The starting design was a 119-residue nanobody (VHH) against thioredoxin, and it had no reliably predicted way of sitting on its target. All structures and effects on binding here are a prediction model's presumably reasonable guesses, and none was measured.

Target: MGKYIDLNKNNIKENIQEGVVLVDFWAPWCGPCRMLAPAIDQLAEEFENKAKICKVNTEEEPDLTSEYQVRSIPTILFFKNGEIVDQMIGATTKAKLEEKLNSLL

Starting nanobody: EVQLVESGGGVVQPGRSLRLSCAASGFTFSSYTMSWVRQAPGKGLEWIGDINTKGTTNYNPSLKSLVTISRDDSTNTLYLQMNSLRAEDTAIYYCAKPVYSGNSYYYLWGKGTLVTVSS

The two are predicted to dock like this:
Amino acid sequence: MGKYIDLNKNNIKENIQEGVVLVDFWAPWCGPCRMLAPAIDQLAEEFENKAKICKVNTEEEPDLTSEYQVRSIPTILFFKNGEIVDQMIGATTKAKLEEKLNSLL
Amino acid sequence: EVQLVESGGGVVQPGRSLRLSCAASGFTFSSYTMSWVRQAPGKGLEWIGDINTKGTTNYNPSLKSLVTISRDDSTNTLYLQMNSLRAEDTAIYYCAKPVYSGNSYYYLWGKGTLVTVSS
């Protein structure tokens, strides 16, 4: 069963280096972040072996928000082979996230 | 364009009080619940509290006795009053606004104002 990967300052570089990676920046106190969470869980399962689905808890990870210039949550960054290739800001649908991931594979 | 500009930060001694301001523009300020969040050195984004359009406040239980949020809709300004400041309250303080744009729902925050609590 696929699960999302929790990123921190120590493992983020190794997890975004290759392939297609989705990173969801969120916080527990953030309502729209909680609305998005089920979609992220489902994508992690559905994209197992196709793309990495990751989350950064901005309440617990002090430097990553500023390093990636995140000024809103939820913010979803899409990486391909280590480079940011797209982003989506705000709670969105699983369908829109799935469409974007498939377009990057 | 939505702009949130925090101010009022600086160096203060432990036990003192400080009031922060957030000047808002680019939206109808009186129509939105507004929030304060902060980020201490080595810590993530911590929610402080919010104030709705009718002036009702909600606070992080761990900070409730130390902070008071208010708003002045005539000047589009959000305030954070902090009392009995401690070294652990050293942080960058941000005001934050919900955004509802199409199907998108998120919080946006400003550049922040630094508060350093030091003797």

Numbering runs sequentially along each chain and follows no antibody scheme. Every swap was in the nanobody, and each mutant was built on and compared with the incumbent, meaning the best design up to that point.

With Y106M+Y107H, the nanobody was predicted to bind less avidly than the starting design. Two neighboring CDR3 tyrosines became a flexible methionine and a smaller, more polar histidine. Losing aromatic surface may have hurt, but neither design was placed firmly enough to identify a lost contact.

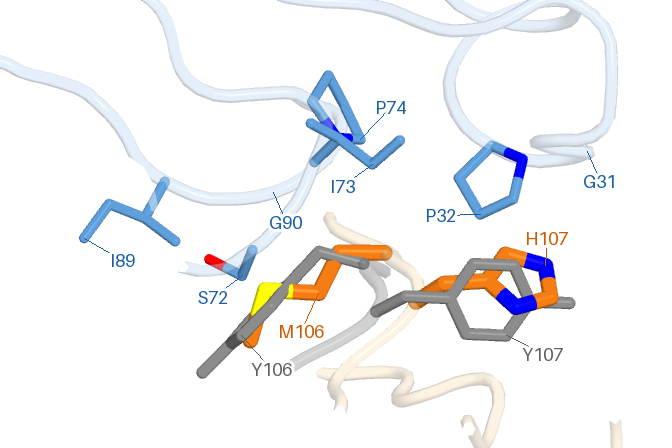
Y106M+Y107H, with old side chains in gray, new ones in orange and target residues, including P32, S72 and I73, in blue. Only one of the repeated predictions is pictured each time, with dashes for its possible hydrogen bonds; the text counts only contacts that most of the models share.

Y106H+Y107R versus the incumbent: the predicted advantage went to the incumbent. The same tyrosines gave way to polar side chains, one of them positively charged. The placement remained uncertain, so there was no structural basis for blaming either swap.

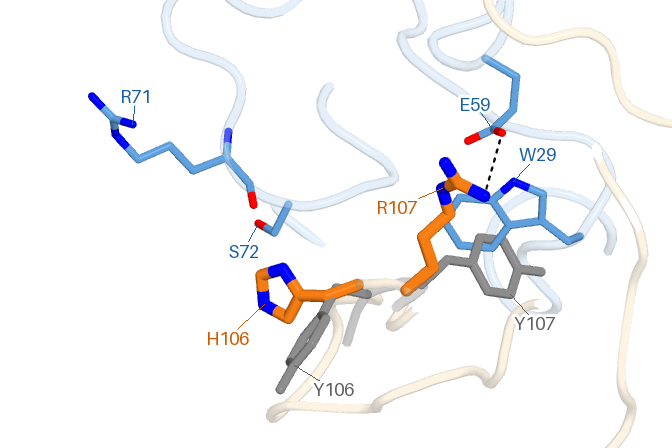
Y106H+Y107R near target W29, E59, R71 and S72, with the old binder laid onto the new pose.

When Y106G+Y107F+L108I was modeled, the complex was destabilized. The swaps at 107 and 108 were conservative, whereas glycine removed an entire side chain and would tend to loosen the loop. That made Y106G a reasonable suspect, though three simultaneous swaps and no dependable pose left the matter open.

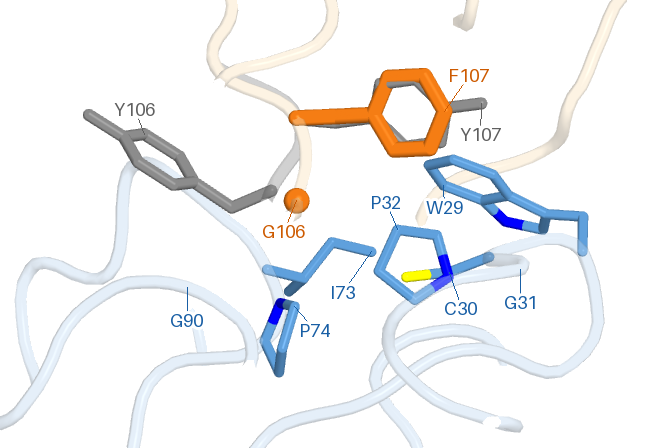
Y106G and Y107F beside target W29, C30, P32 and I73.

With Y106V alone, the nanobody was expected to bind less avidly. Valine is hydrophobic, but short and branched close to the backbone. There were still no trustworthy contacts to inspect, yet this single swap suggested that Y106 offered something a small greasy residue could not replace.

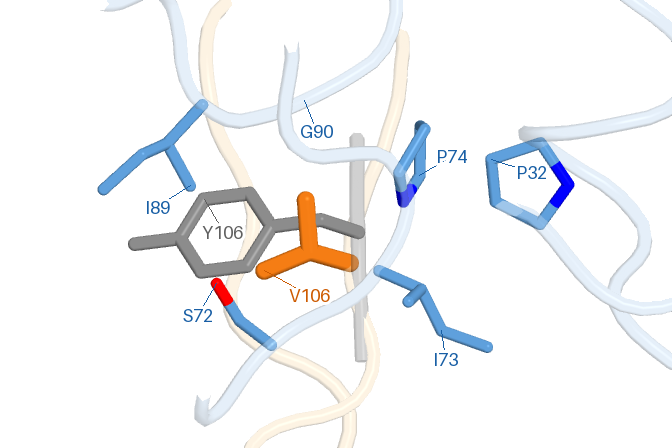
Y106V among target S72, I73, I89 and G90.

S104G+Y105L+Y106T against the incumbent came out in the incumbent's favor for predicted binding. This mutant removed two aromatic rings from CDR3 and added a flexible glycine. It also failed to settle into a clear position, so contacts could not explain the result.

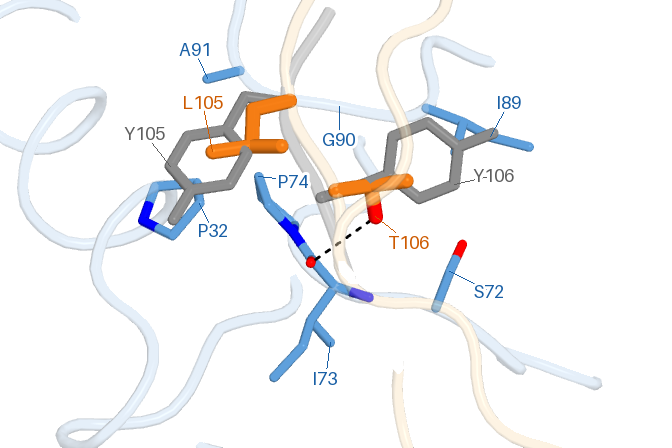
Y105L and Y106T near target P32, S72, I89 and A91.

Modeling Y107Q+L108T left the complex about as stable as before, and the starting design stayed on. Two largely hydrophobic side chains became polar ones while Y106 remained. A tie between two designs without a defined binding mode said little about what these positions would need in a formed interface.

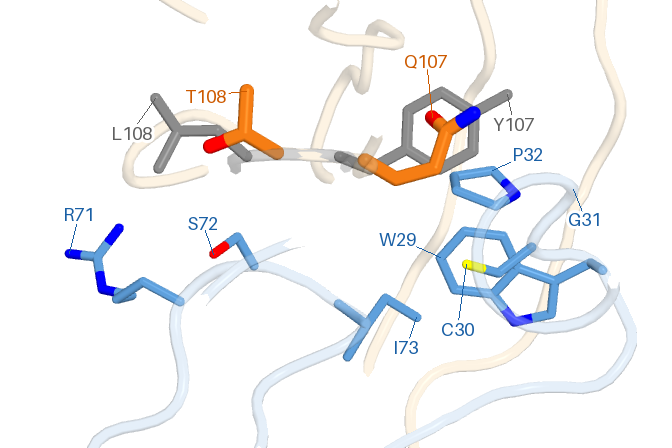
Y107Q+L108T alongside target W29, C30, R71 and S72.

With Y105T+Y106D+Y107T, the prediction was for less avid binding. Three consecutive tyrosines were replaced by small polar or acidic residues. Tyrosines often supply broad packing surfaces in antibody loops, which may have been the loss here, but no reliable pose was available to check that.

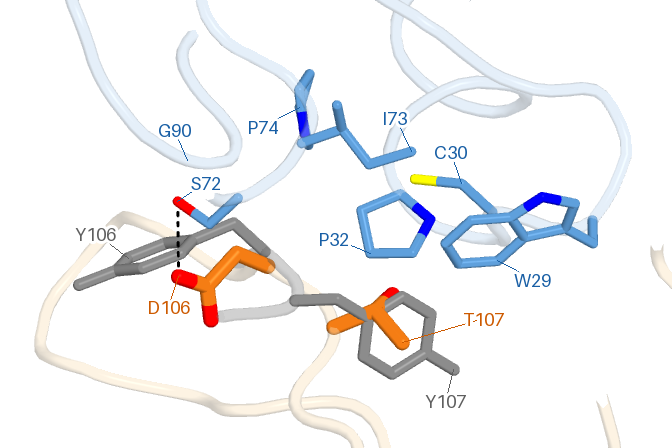
Y106D and Y107T beside target W29, P32, S72 and I73.

Y100P versus the incumbent: the predicted advantage went to the mutant, which became the new incumbent. The nanobody now had a recognizable pose, with its Y107 lying against target W29 and C30 and forming a backbone-to-backbone hydrogen bond with target I73. P100 itself made no consistent contact with thioredoxin. Because proline restricts backbone rotation, it plausibly helped indirectly by favoring a CDR3 shape that fitted the target, although removing the bulky tyrosine could also have mattered.

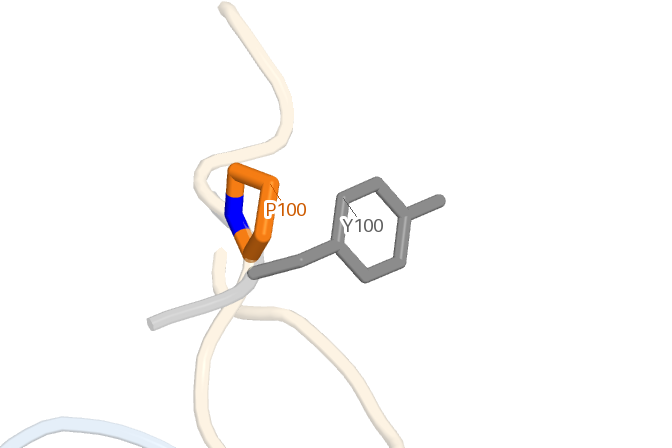
Y100P, with no target residue close enough to be drawn.

When T56I+Y107L was modeled, the complex was stabilized, and both swaps were carried forward with Y100P. Position 56, in CDR2, had no lasting contact with the target as either threonine or isoleucine. Leucine at 107 kept the packing against target W29 and the main-chain hydrogen bond to target I73, but gave up target C30. These contacts did not explain the gain, and neither swap could be credited separately. They did show that the backbone bond could form without an aromatic ring at 107.

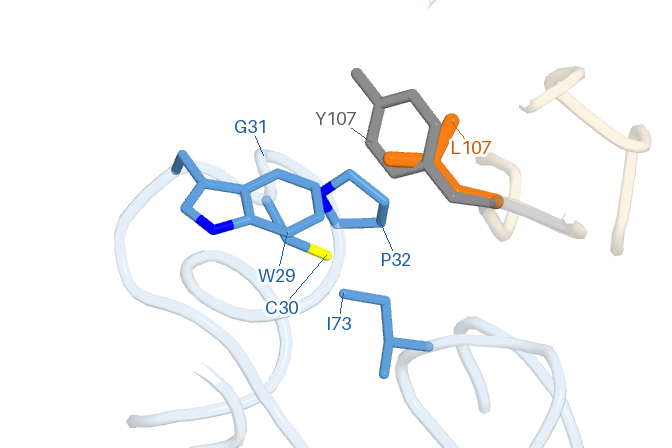
Y107L next to target W29, C30 and I73.

With Y105M, the nanobody was predicted to bind far less avidly. Like the tyrosine, methionine rested against target P32. It even added a backbone hydrogen bond with target A91, against which the nanobody's S104 now packed too, so lost contacts were not the explanation. One possibility is that a flat aromatic face suited the proline ring much better than a flexible chain did.

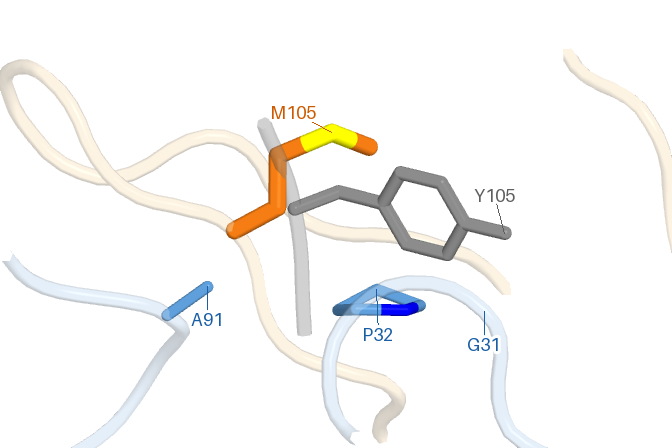
Y105M near target G31, P32 and A91.

P98L+S101N+L107Y versus the incumbent gave a large predicted advantage to the mutant, which took over with all three swaps. S101 had only grazed target I89 and A91, whereas N101 packed against target G90 and hydrogen-bonded to the backbone of A91. Asparagine reaches farther than serine, and its amide suits a loop whose small residues leave the main chain accessible. Restoring Y107 recovered the contact with target C30 while keeping those with W29 and I73. Position 98 had no persistent target contact before or after, so any effect there was presumably on loop shape. This mutant alone could not apportion the gain.

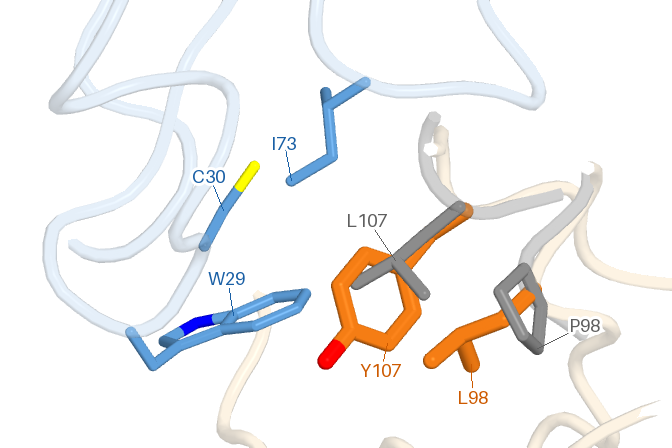
P98L and L107Y, with target W29, C30 and I73.

Modeling S104I strongly destabilized the complex. The serine had only brushed target P32 and M35, both in a helix, but with isoleucine the nanobody no longer had a dependable pose at all. A bulkier, branched residue may have crowded the helix or distorted CDR3. Light contact evidently did not mean there was freedom to substitute.

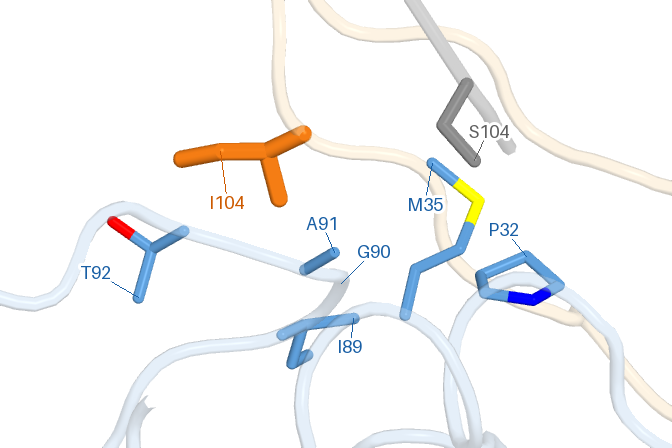
S104I laid onto the earlier design's pose, near target P32, M35 and A91.

With L108V, much less avid binding was predicted. Leucine had lain against target R71, whose long side chain offers a nonpolar stretch below its charged tip. The shorter valine touched target S72 instead, and the nanobody's framework residue L45 lost its packing against target T58. Leucine's reach therefore seemed to matter both locally and for how the whole domain sat.

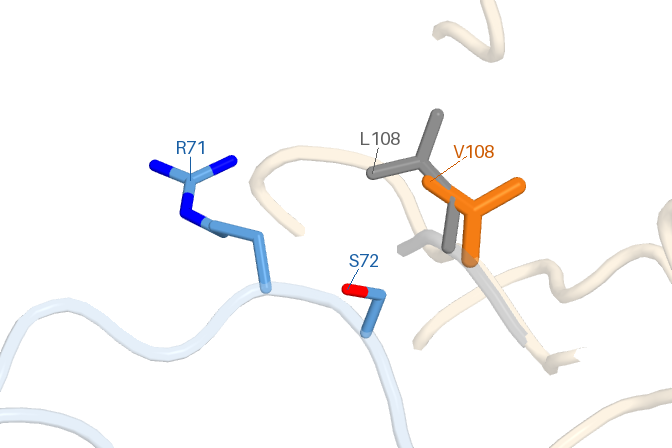
L108V beside target R71 and S72.

Y106L against the incumbent: predicted binding favored the incumbent by a wide margin. Tyrosine had spanned two segments of the target, with S72 on one side and I89 and G90 on the other. Leucine held on to I89 and G90 but lost S72, suggesting that it took the breadth of a ring to bridge them. That also fitted the earlier setback with valine.

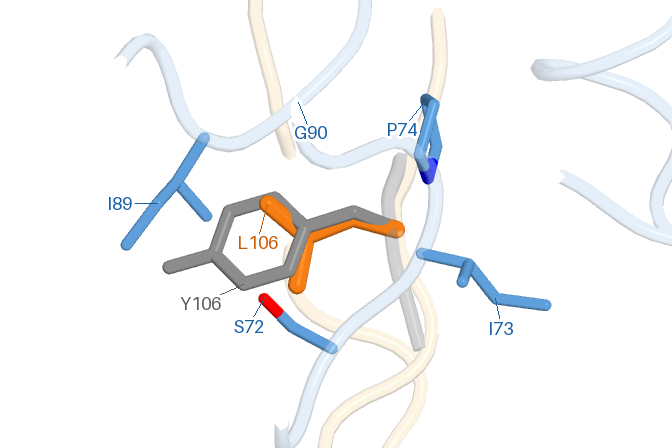
Y106L with target S72, I89 and G90.

When N101S was modeled, the complex was greatly destabilized. Going back to serine removed both the packing against target G90 and the hydrogen bond to the backbone of target A91, leaving only a glancing touch on I89. Since L98 and Y107 stayed in place, this reversion isolated one member of the earlier triple swap. It showed that N101 mattered a great deal in this background, probably through the reach and hydrogen bonding of its amide.

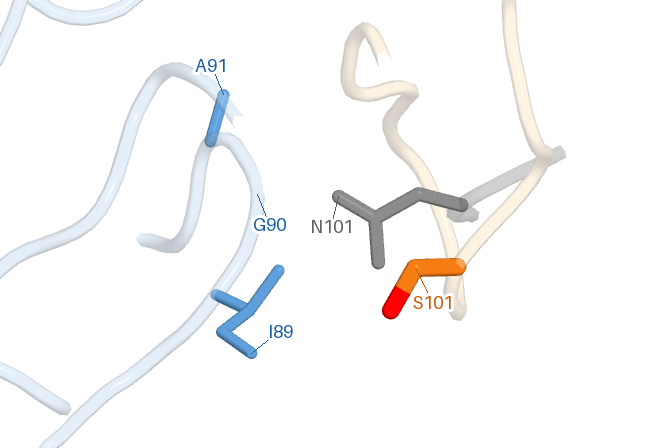
N101S near target I89, G90 and A91.

With N101T+Y107V+L108V, the nanobody was expected to bind far less avidly. Short, beta-branched residues replaced side chains that had engaged three parts of the target: G90 and A91, W29 and C30, and R71. No convincing pose remained. L108V had already been damaging alone, so the shares of the other two swaps were unclear.

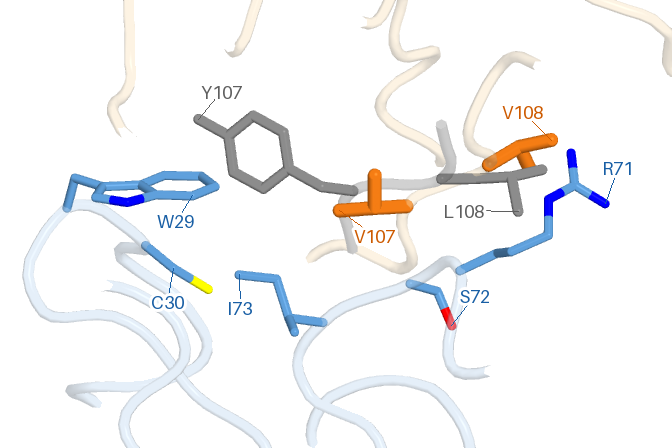
Y107V and L108V laid onto the earlier design's pose, with target W29, C30, R71 and I73.

Y105F versus the incumbent left the incumbent far ahead in predicted binding. Only a hydroxyl was removed, yet the ring went from resting on target P32 to skimming P32, P74 and A91. Elsewhere, N101 lost its packing against target G90, L108 came off target R71, and framework W109 lost a backbone hydrogen bond to R71. No hydrogen bond from the hydroxyl to the target had been apparent, so it may have helped by positioning the ring or the loop. Taken with Y105M, this pointed to a need for tyrosine itself, beyond aromatic character.

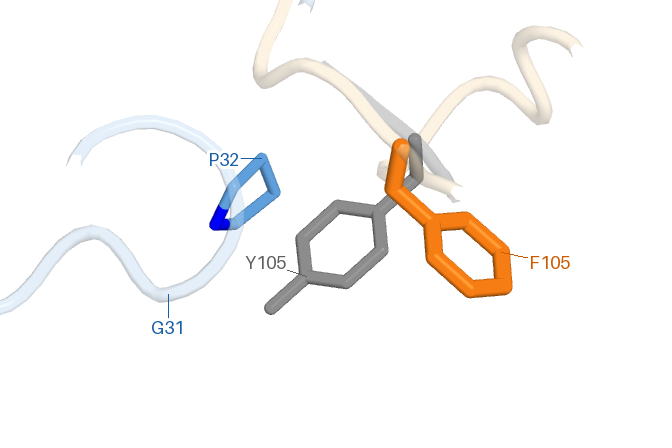
Y105F beside target G31 and P32.

When N101E+Y106F+Y107F was modeled, the complex was sharply destabilized. Both phenylalanines kept the contacts of the tyrosines they replaced, and F107 added target P32, but E101 no longer held on to the target. The interface also rearranged: the nanobody's L98 met target P32, and its S104 and Y105 hydrogen-bonded to the backbone of target A91, while L45 and L108 lost their packing against target T58 and R71, respectively. Losing the asparagine was a plausible cause given N101S, though the missing hydroxyls could not be excluded. As with Y105M, new contacts did not guarantee a better design.

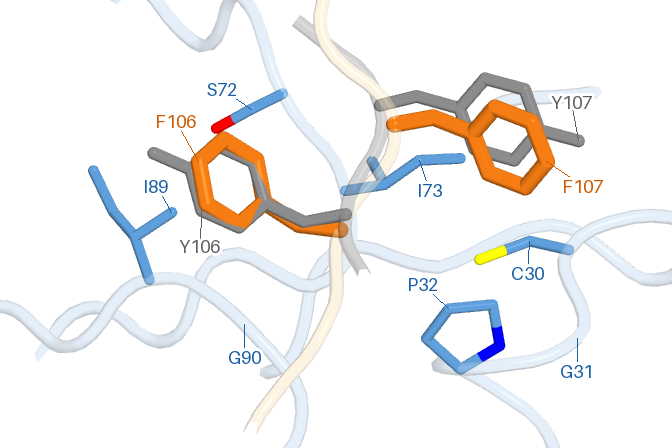
Y106F and Y107F among target C30, P32, S72, I73 and I89.

The best design overall was the one produced by P98L+S101N+L107Y, and it was predicted to bind far better than the start. With position 107 back to tyrosine, its net changes were T56I+P98L+Y100P+S101N, and its interface was modeled with confidence.

Final nanobody: EVQLVESGGGVVQPGRSLRLSCAASGFTFSSYTMSWVRQAPGKGLEWIGDINTKGITNYNPSLKSLVTISRDDSTNTLYLQMNSLRAEDTAIYYCAKLVPNGNSYYYLWGKGTLVTVSS

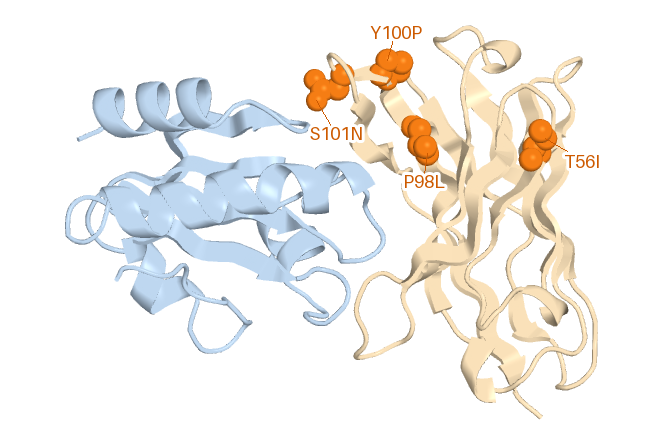
The whole final complex, with the target in pale blue, the nanobody in pale orange and the side chains of T56I+P98L+Y100P+S101N as orange spheres.

What the predictions favored against thioredoxin was a binder that surrounded target W29 with hydrophobic side chains and hydrogen-bonded to the backbone of nearby loops. The framework carried a good part of this. Its V37 and W47 packed against target W29, Q39 bonded to the backbone of target P62, and L45 lay against target T58 while using its own backbone to bond with W29 and T58. W109 covered target R71, S72 and I73 and made backbone hydrogen bonds to R71. These positions were never swapped, so their importance was inferred from the pose alone.

In CDR3, the predictions favored asparagine at 101 for target G90 and A91, tyrosine at 105 against target P32, a broad ring at 106 linking target S72 to I89 and G90, and leucine at 108 against target R71. Position 107 paired its backbone with target I73 and packed against W29, with tyrosine in the best design and leucine workable in an earlier one. Proline at 100 helped with no steady contact of its own. The changes to avoid were a bulky branched residue in place of S104, shorter side chains at 101, 106 or 108, and even seemingly mild replacements for Y105.